# Reshaping a minibinder for a DUF3325 protein

The target is a DUF3325 domain-containing protein from Sphingomonadaceae: MIWLWLSAAFMVTTAGVHSVLGYRRLIVPLLRSEAGPLADPLSRRIIRFAWHATSVLMLISAAAVAWPGTSPSLLTVVGAAWLATGLVNAAYTRGRHIAWPALSGAGIFALIGALANP

The starting binder is a 94-residue minibinder: DPLVEKDDAEDAAFVEAAEEVGEEVGGGRGEILAALLIFAYFPFKSDRLQGELFNAEEDGESEEKIEEAADRFVRAMLKFAPALMRLVDALANN

The site is mostly helical and hydrophobic. Binder helix 3 lies along target residues including L26, P37, I46, I47 and A50, while helix 2 reaches the target's Y92, T93 and a loop carrying R94, R96 and H97. Every structure and every verdict on binding here comes from prediction, not measurement.

Each candidate is built from and compared with the parent sequence, the best design so far.

## 1. R48I/K65E

With R48I/K65E, predicted affinity is higher. On binder helix 2, R48 rests against target Y92; isoleucine keeps that contact and adds target V88, a hydrophobic surface that plausibly suits it better. Binder F73 also picks up target W51. Position 65, on helix 3, makes no lasting contact either way, but its share of the gain cannot be separated. This candidate becomes the parent sequence.

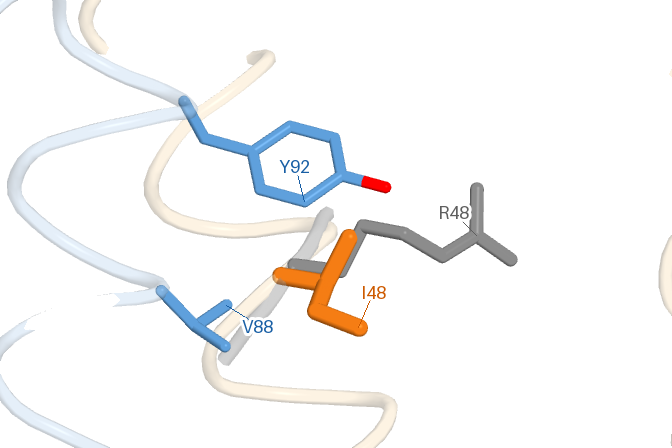
R48I beside target V88 and Y92, with the old side chain gray, the new one orange and target residues blue. These views use one predicted model apiece and draw its polar contacts as dashes; a bond that most other predictions lack is treated as absent in the text.

## 2. F44L

F44L leaves predicted affinity about the same. The phenylalanine on helix 2 packs against target V88, which the smaller leucine only grazes, and binder A81 loses target I46. Neither contact seems essential here, and the parent sequence stays.

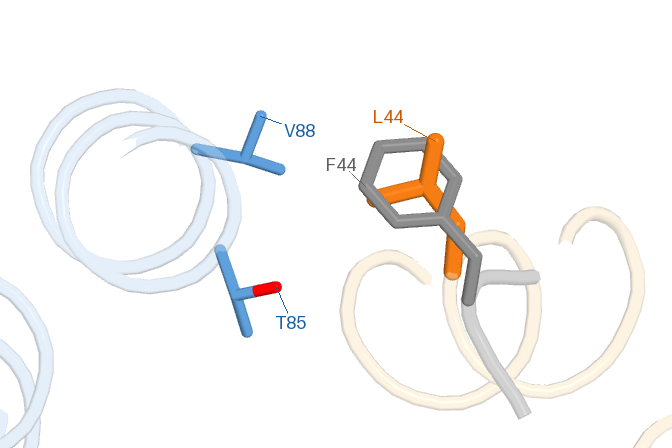
F44L next to target T85 and V88.

## 3. G51K/D71I

G51K/D71I is a large predicted loss. In the parent sequence, G51 on helix 2 brushes target T93, and D71 on helix 3 brushes target P37. The model cannot place the candidate reliably, so there are no new contacts to interpret. Lysine may not fit where glycine sits, but either change could be responsible. Both are dropped.

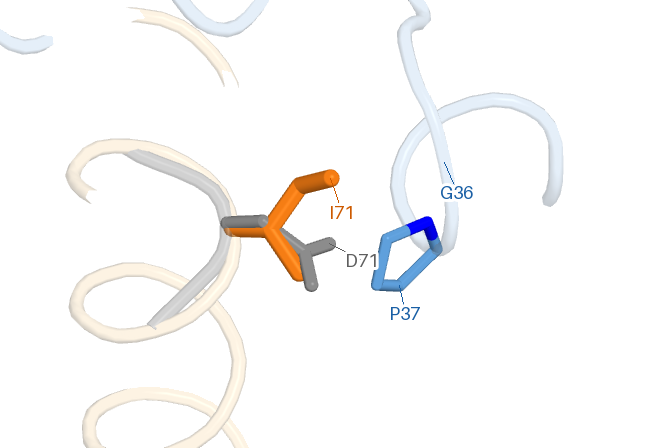
D71I near target G36 and P37, with the candidate overlaid on the earlier design's pose.

## 4. P43Y

P43Y makes the design much more likely to bind, by the model. The proline has no stable target contact, whereas tyrosine packs against target T85 and hydrogen-bonds to it. Binder F44 gains target A84 and T85, and binder M85 replaces L84 against target F49. Binder F73 and A81 lose target W51 and I46, respectively.

The new hydrogen bond is not necessarily the cause. Proline lacks the backbone NH that helices use for hydrogen bonding, so simply removing it may settle helix 2. P43Y joins the parent sequence.

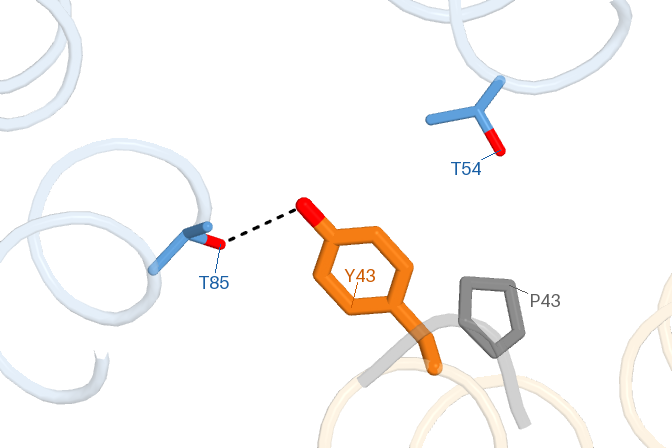
P43Y with target T54 and T85.

## 5. D47Y/Q50F

D47Y/Q50F is computed to be neutral. On helix 2, Y47 packs against target T85 and N89, which the aspartate only skims. F50 keeps target L26 but trades W51 for H97. Meanwhile, binder F44 loses target T85 and binder I48 loses target V88, so the added rings may merely redistribute packing. Neither change is kept.

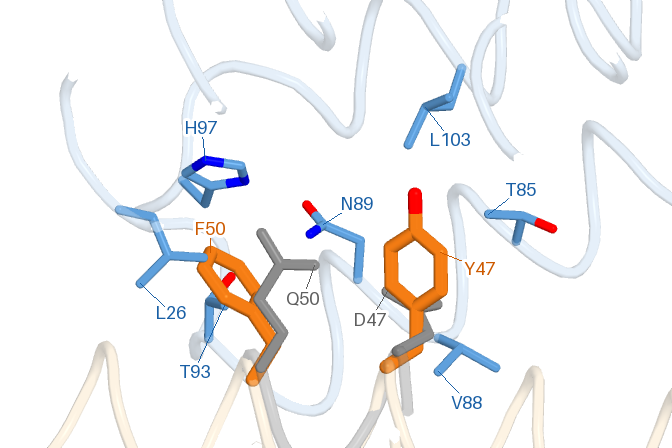
D47Y and Q50F among target L26, T85, N89 and H97.

## 6. L78V

Predicted affinity is far lower with L78V. From helix 3, leucine reaches target P37, S43, I46 and I47; of these, the shorter valine retains only I47. Binder V74 gains target P37, while binder F44 loses target T85. Hydrophobic character alone appears insufficient without the reach to fill this patch, and L78 stays.

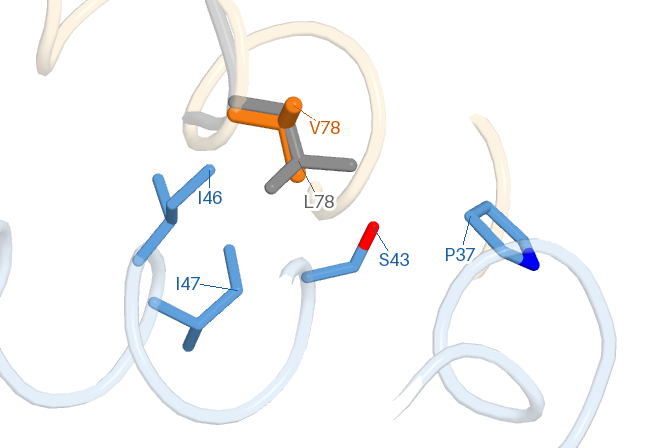
L78V facing target P37, S43, I46 and I47.

## 7. N55R/M85L

N55R/M85L brings no clear predicted gain or loss. Binder N55 hydrogen-bonds to target R96 and the backbone of target Y92. Arginine instead lies against target R94, bringing like charges together, and binder D59 loses its salt bridge to target R96. On helix 3, L85 keeps methionine's contact with target F49. New packing elsewhere, including binder E52 against target Y92, may offset the polar losses. The parent sequence is unchanged.

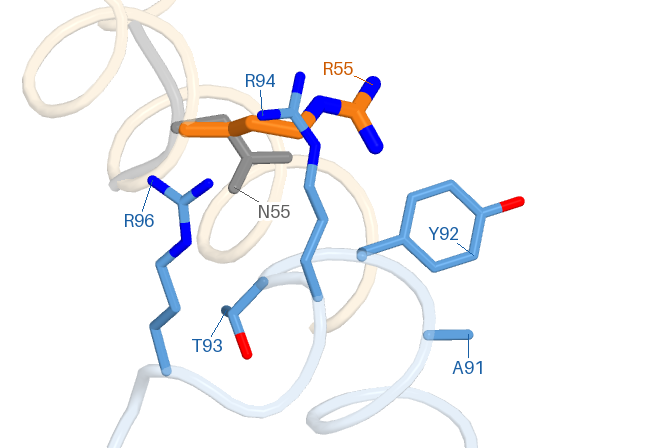
N55R beside target Y92, R94 and R96.

## 8. Y43N/N55Y

Y43N/N55Y is computed to be unfavorable. Binder N43 gives up the hydrogen bond to target T85 and hardly reaches it. Binder Y55 exchanges asparagine's hydrogen bonds for one to target R94, and lies against R94 and R96. A bulky ring may suit this loop less well, though the pairing leaves the cause open. The candidate is set aside.

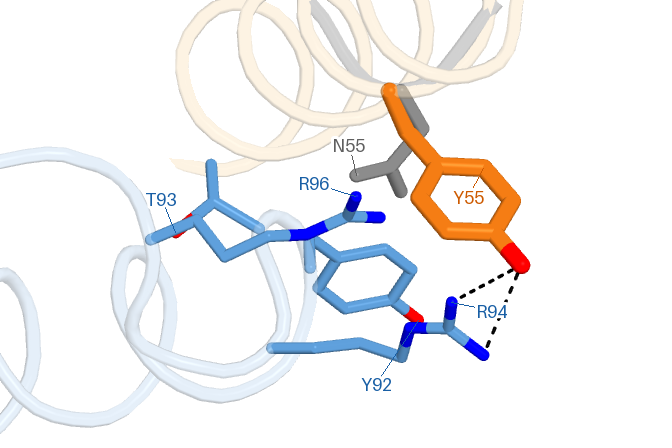
N55Y with target Y92, T93, R94 and R96.

## 9. Q50Y

With Q50Y, the design is about as likely to bind, by the model. Glutamine packs against target L26 and W51; tyrosine contacts L26 and H97, and hydrogen-bonds to the histidine. Target V88 passes from binder I48 to D47. A new hydrogen bond need not help when other contacts are traded away, and Q50 remains.

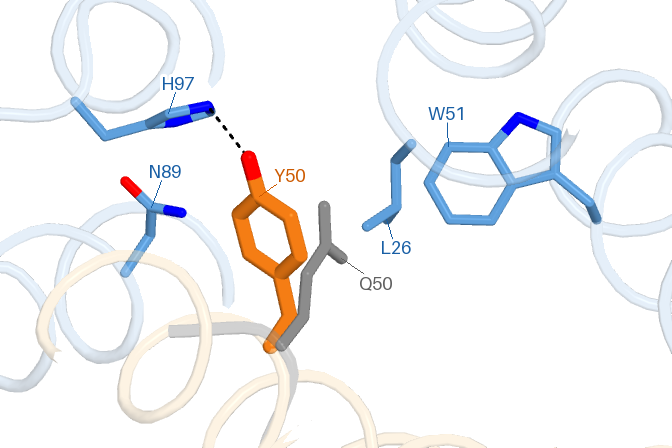
Q50Y among target L26, W51, N89 and H97.

## 10. K6E

Predicted affinity holds steady with K6E. Neither side chain engages the target from this helix 1 position, which probably explains why reversing the charge matters little, although binder F44 loses target T85. The change is not adopted.

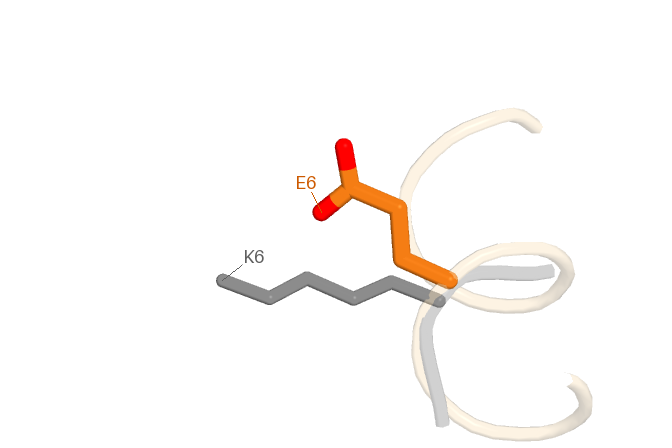
K6E, with no target residue near enough to draw.

## 11. F39Y/R75W

F39Y/R75W is a predicted loss. On helix 2, F39 packs against target L57, which tyrosine only brushes. On helix 3, tryptophan meets target P37 just as arginine does, and binder V74 also gains P37. A hydroxyl may be unwelcome beside leucine, or the tryptophan may add unhelpful bulk. Both changes are discarded.

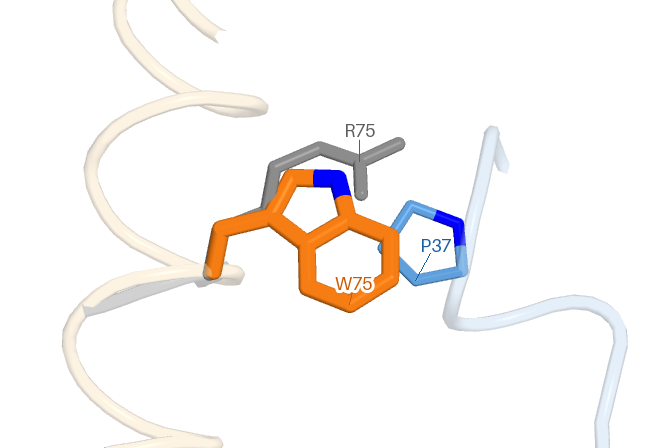
R75W against target P37.

## 12. E68K

E68K has essentially no effect on predicted affinity. Although it lies on helix 3, this position has no persistent target contact with either charge. Belonging to an interface helix does not make a residue part of the interface. The parent sequence keeps E68.

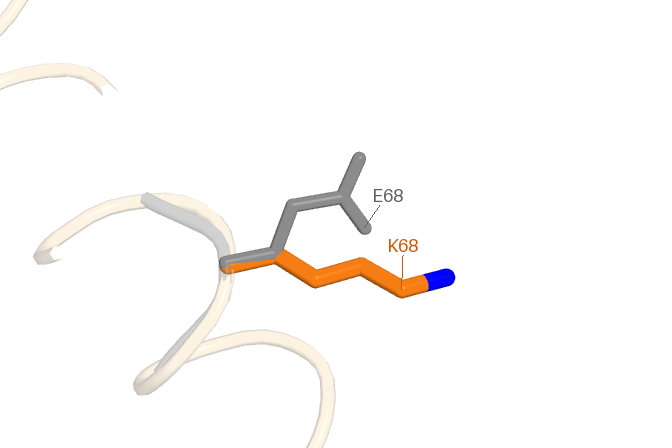
E68K, with no target residue within drawing range.

## 13. F39W/F54T

The F39W/F54T candidate is far less likely to bind, by the model. Binder F54 spreads its ring across target T93, R96 and H97, and threonine holds none of them. Binder W39 only skims target L57. A new hydrogen bond from binder D47 to target N89 apparently cannot make up for the lost packing, though neither change is isolated. Both phenylalanines stay.

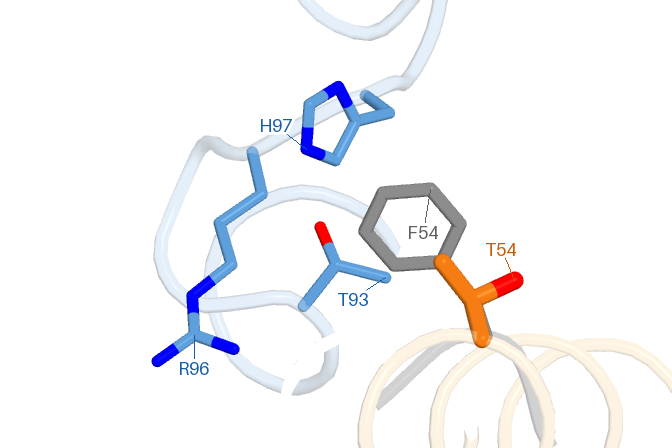
F54T opposite target T93, R96 and H97.

## 14. Q50Y/M85F

Q50Y/M85F gives lower predicted affinity. Binder Y50 repeats its contacts with target L26 and H97, and binder F85 meets target F49 as methionine does. Since Q50Y alone is neutral, the loss points to M85F, at least in this combination. The contacts do not show why; a rigid ring may simply fit less easily. The pair is not kept.

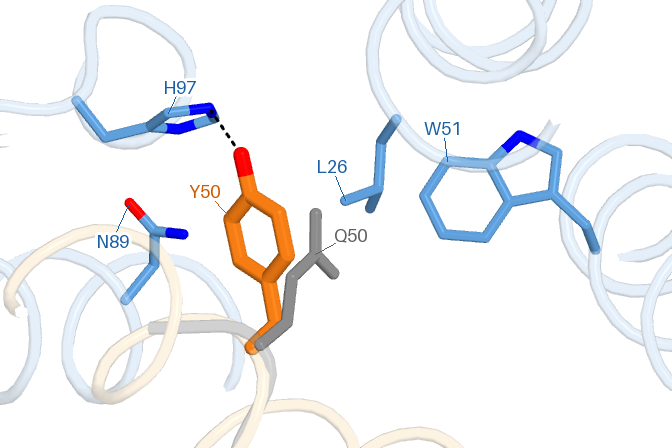
Q50Y alongside target L26, W51, N89 and H97.

## 15. Y43D

Y43D is computed to be roughly neutral. Aspartate loses both the packing and the hydrogen bond with target T85, and binder F44 loses T85 too. If those contacts are dispensable, the predicted gain in candidate 4 more likely comes from removing proline, and the loss in candidate 8 may owe more to N55Y. The parent sequence retains Y43.

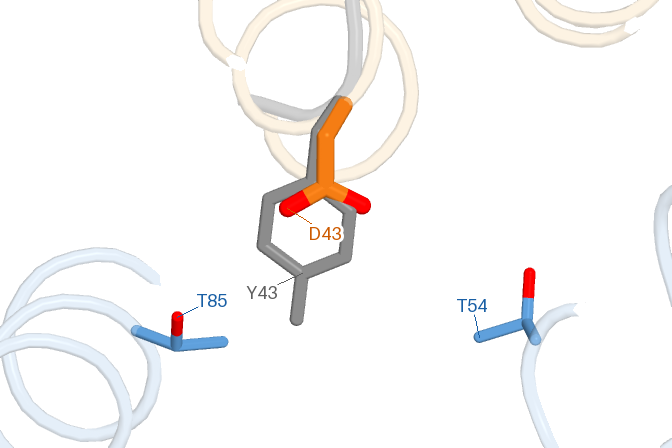
Y43D near target T54 and T85.

## 16. E52M

E52M is computed to be strongly unfavorable. The glutamate on helix 2 makes only glancing contact with target Y92, yet with methionine the model finds no dependable arrangement of the complex. The contacts do not explain this, and the change is rejected.

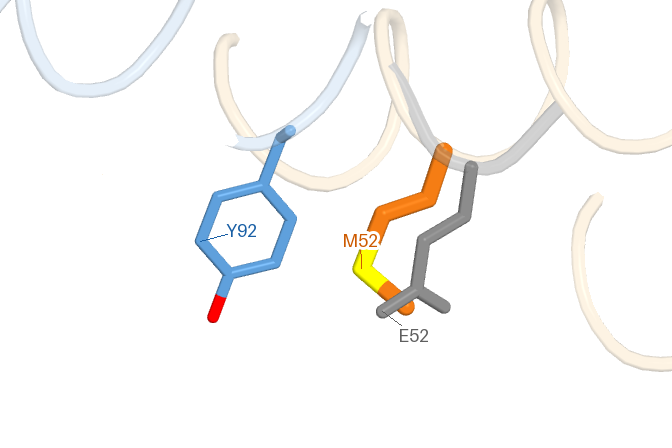
E52M beside target Y92.

## 17. F39Y/E52P

A large predicted loss follows F39Y/E52P. Binder Y39 keeps target L57 this time, and P52 grazes target Y92 as glutamate does. Binder Q50 loses target W51, while N55 gains packing against target R94. Proline may disturb helix 2, but given E52M, losing the glutamate may itself matter. F39Y could also contribute, and neither change is carried forward.

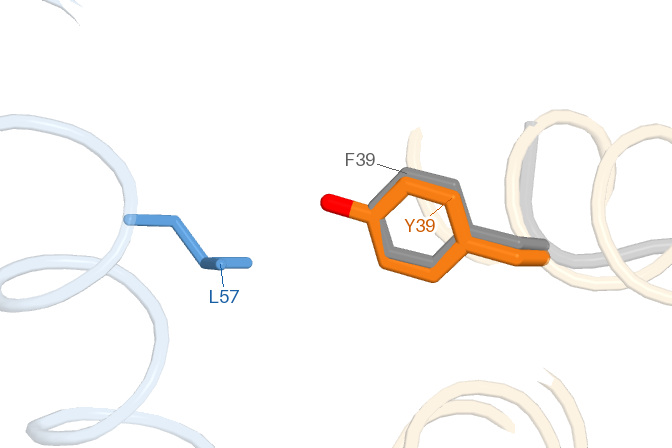
F39Y next to target L57.

## 18. F80Y/P82A

F80Y/P82A is a predicted gain. On helix 3, Y80 preserves the ring's packing against target A50 and adds a hydrogen bond to target T54. Binder position 82 has no lasting target contact before or after, but alanine generally suits a helix better than proline. Binder V74 shifts from target I47 to P37. Either change may supply the benefit, and both enter the parent sequence.

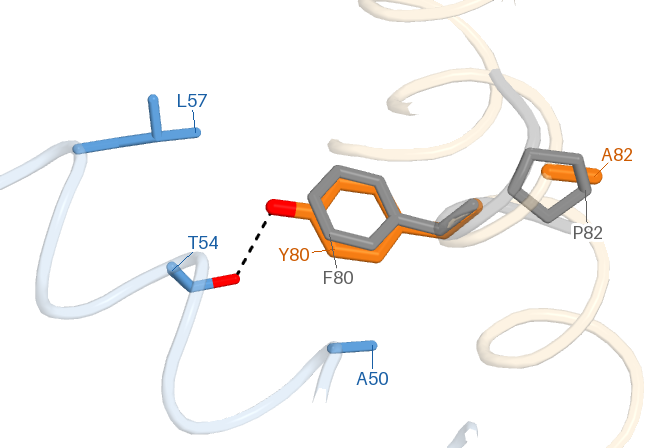
F80Y and P82A with target A50, T54 and L57.

## The resulting design

Candidate 18 is the best overall, carrying P43Y/R48I/K65E/F80Y/P82A. Its predicted affinity is far higher than the starting binder's, and its interface is modelled with confidence.

Its sequence is: DPLVEKDDAEDAAFVEAAEEVGEEVGGGRGEILAALLIFAYFYFKSDILQGELFNAEEDGESEEEIEEAADRFVRAMLKYAAALMRLVDALANN

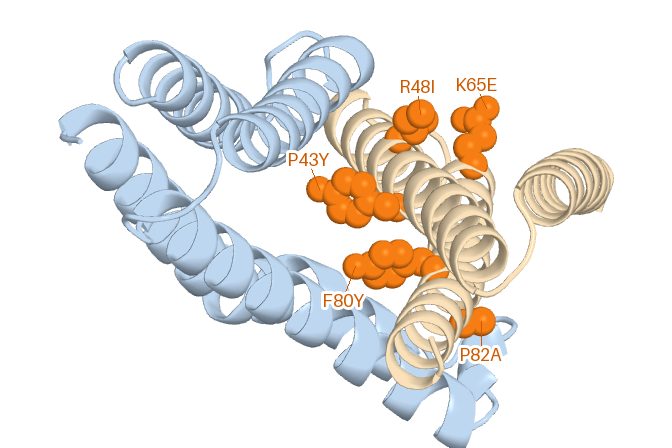
The final complex, with the target pale blue, the binder pale orange and side chains that differ from the start as orange spheres.

## What this target wants from a binder

The predictions favor hydrophobic packing from helices 2 and 3, edged with polar contacts. On helix 3, the clearest preference is for leucine's reach at 78, against target S43, I46 and I47. Binder F73, V74 and M77 extend that surface, though they are never varied. Position 85 appears to prefer methionine or leucine to a ring beside target F49, and tyrosine at 80 offers target T54 a hydrogen-bonding partner.

On helix 2, the favored design has phenylalanine at 39 against target L57, isoleucine at 48 against target V88 and Y92, and phenylalanine at 54 against target T93, R96 and H97; the evidence for each comes from paired changes. Polar N55 and acidic D59 on the binder complement the target's arginine-bearing loop. Binder positions 43, 44, 47 and 50 tolerate some variety.

The predictions argue against proline at binder position 43, and possibly at 52 and 82. They also discourage shortening L78, replacing E52, and the G51K/D71I pair, so a residue that makes little contact is not always free to change.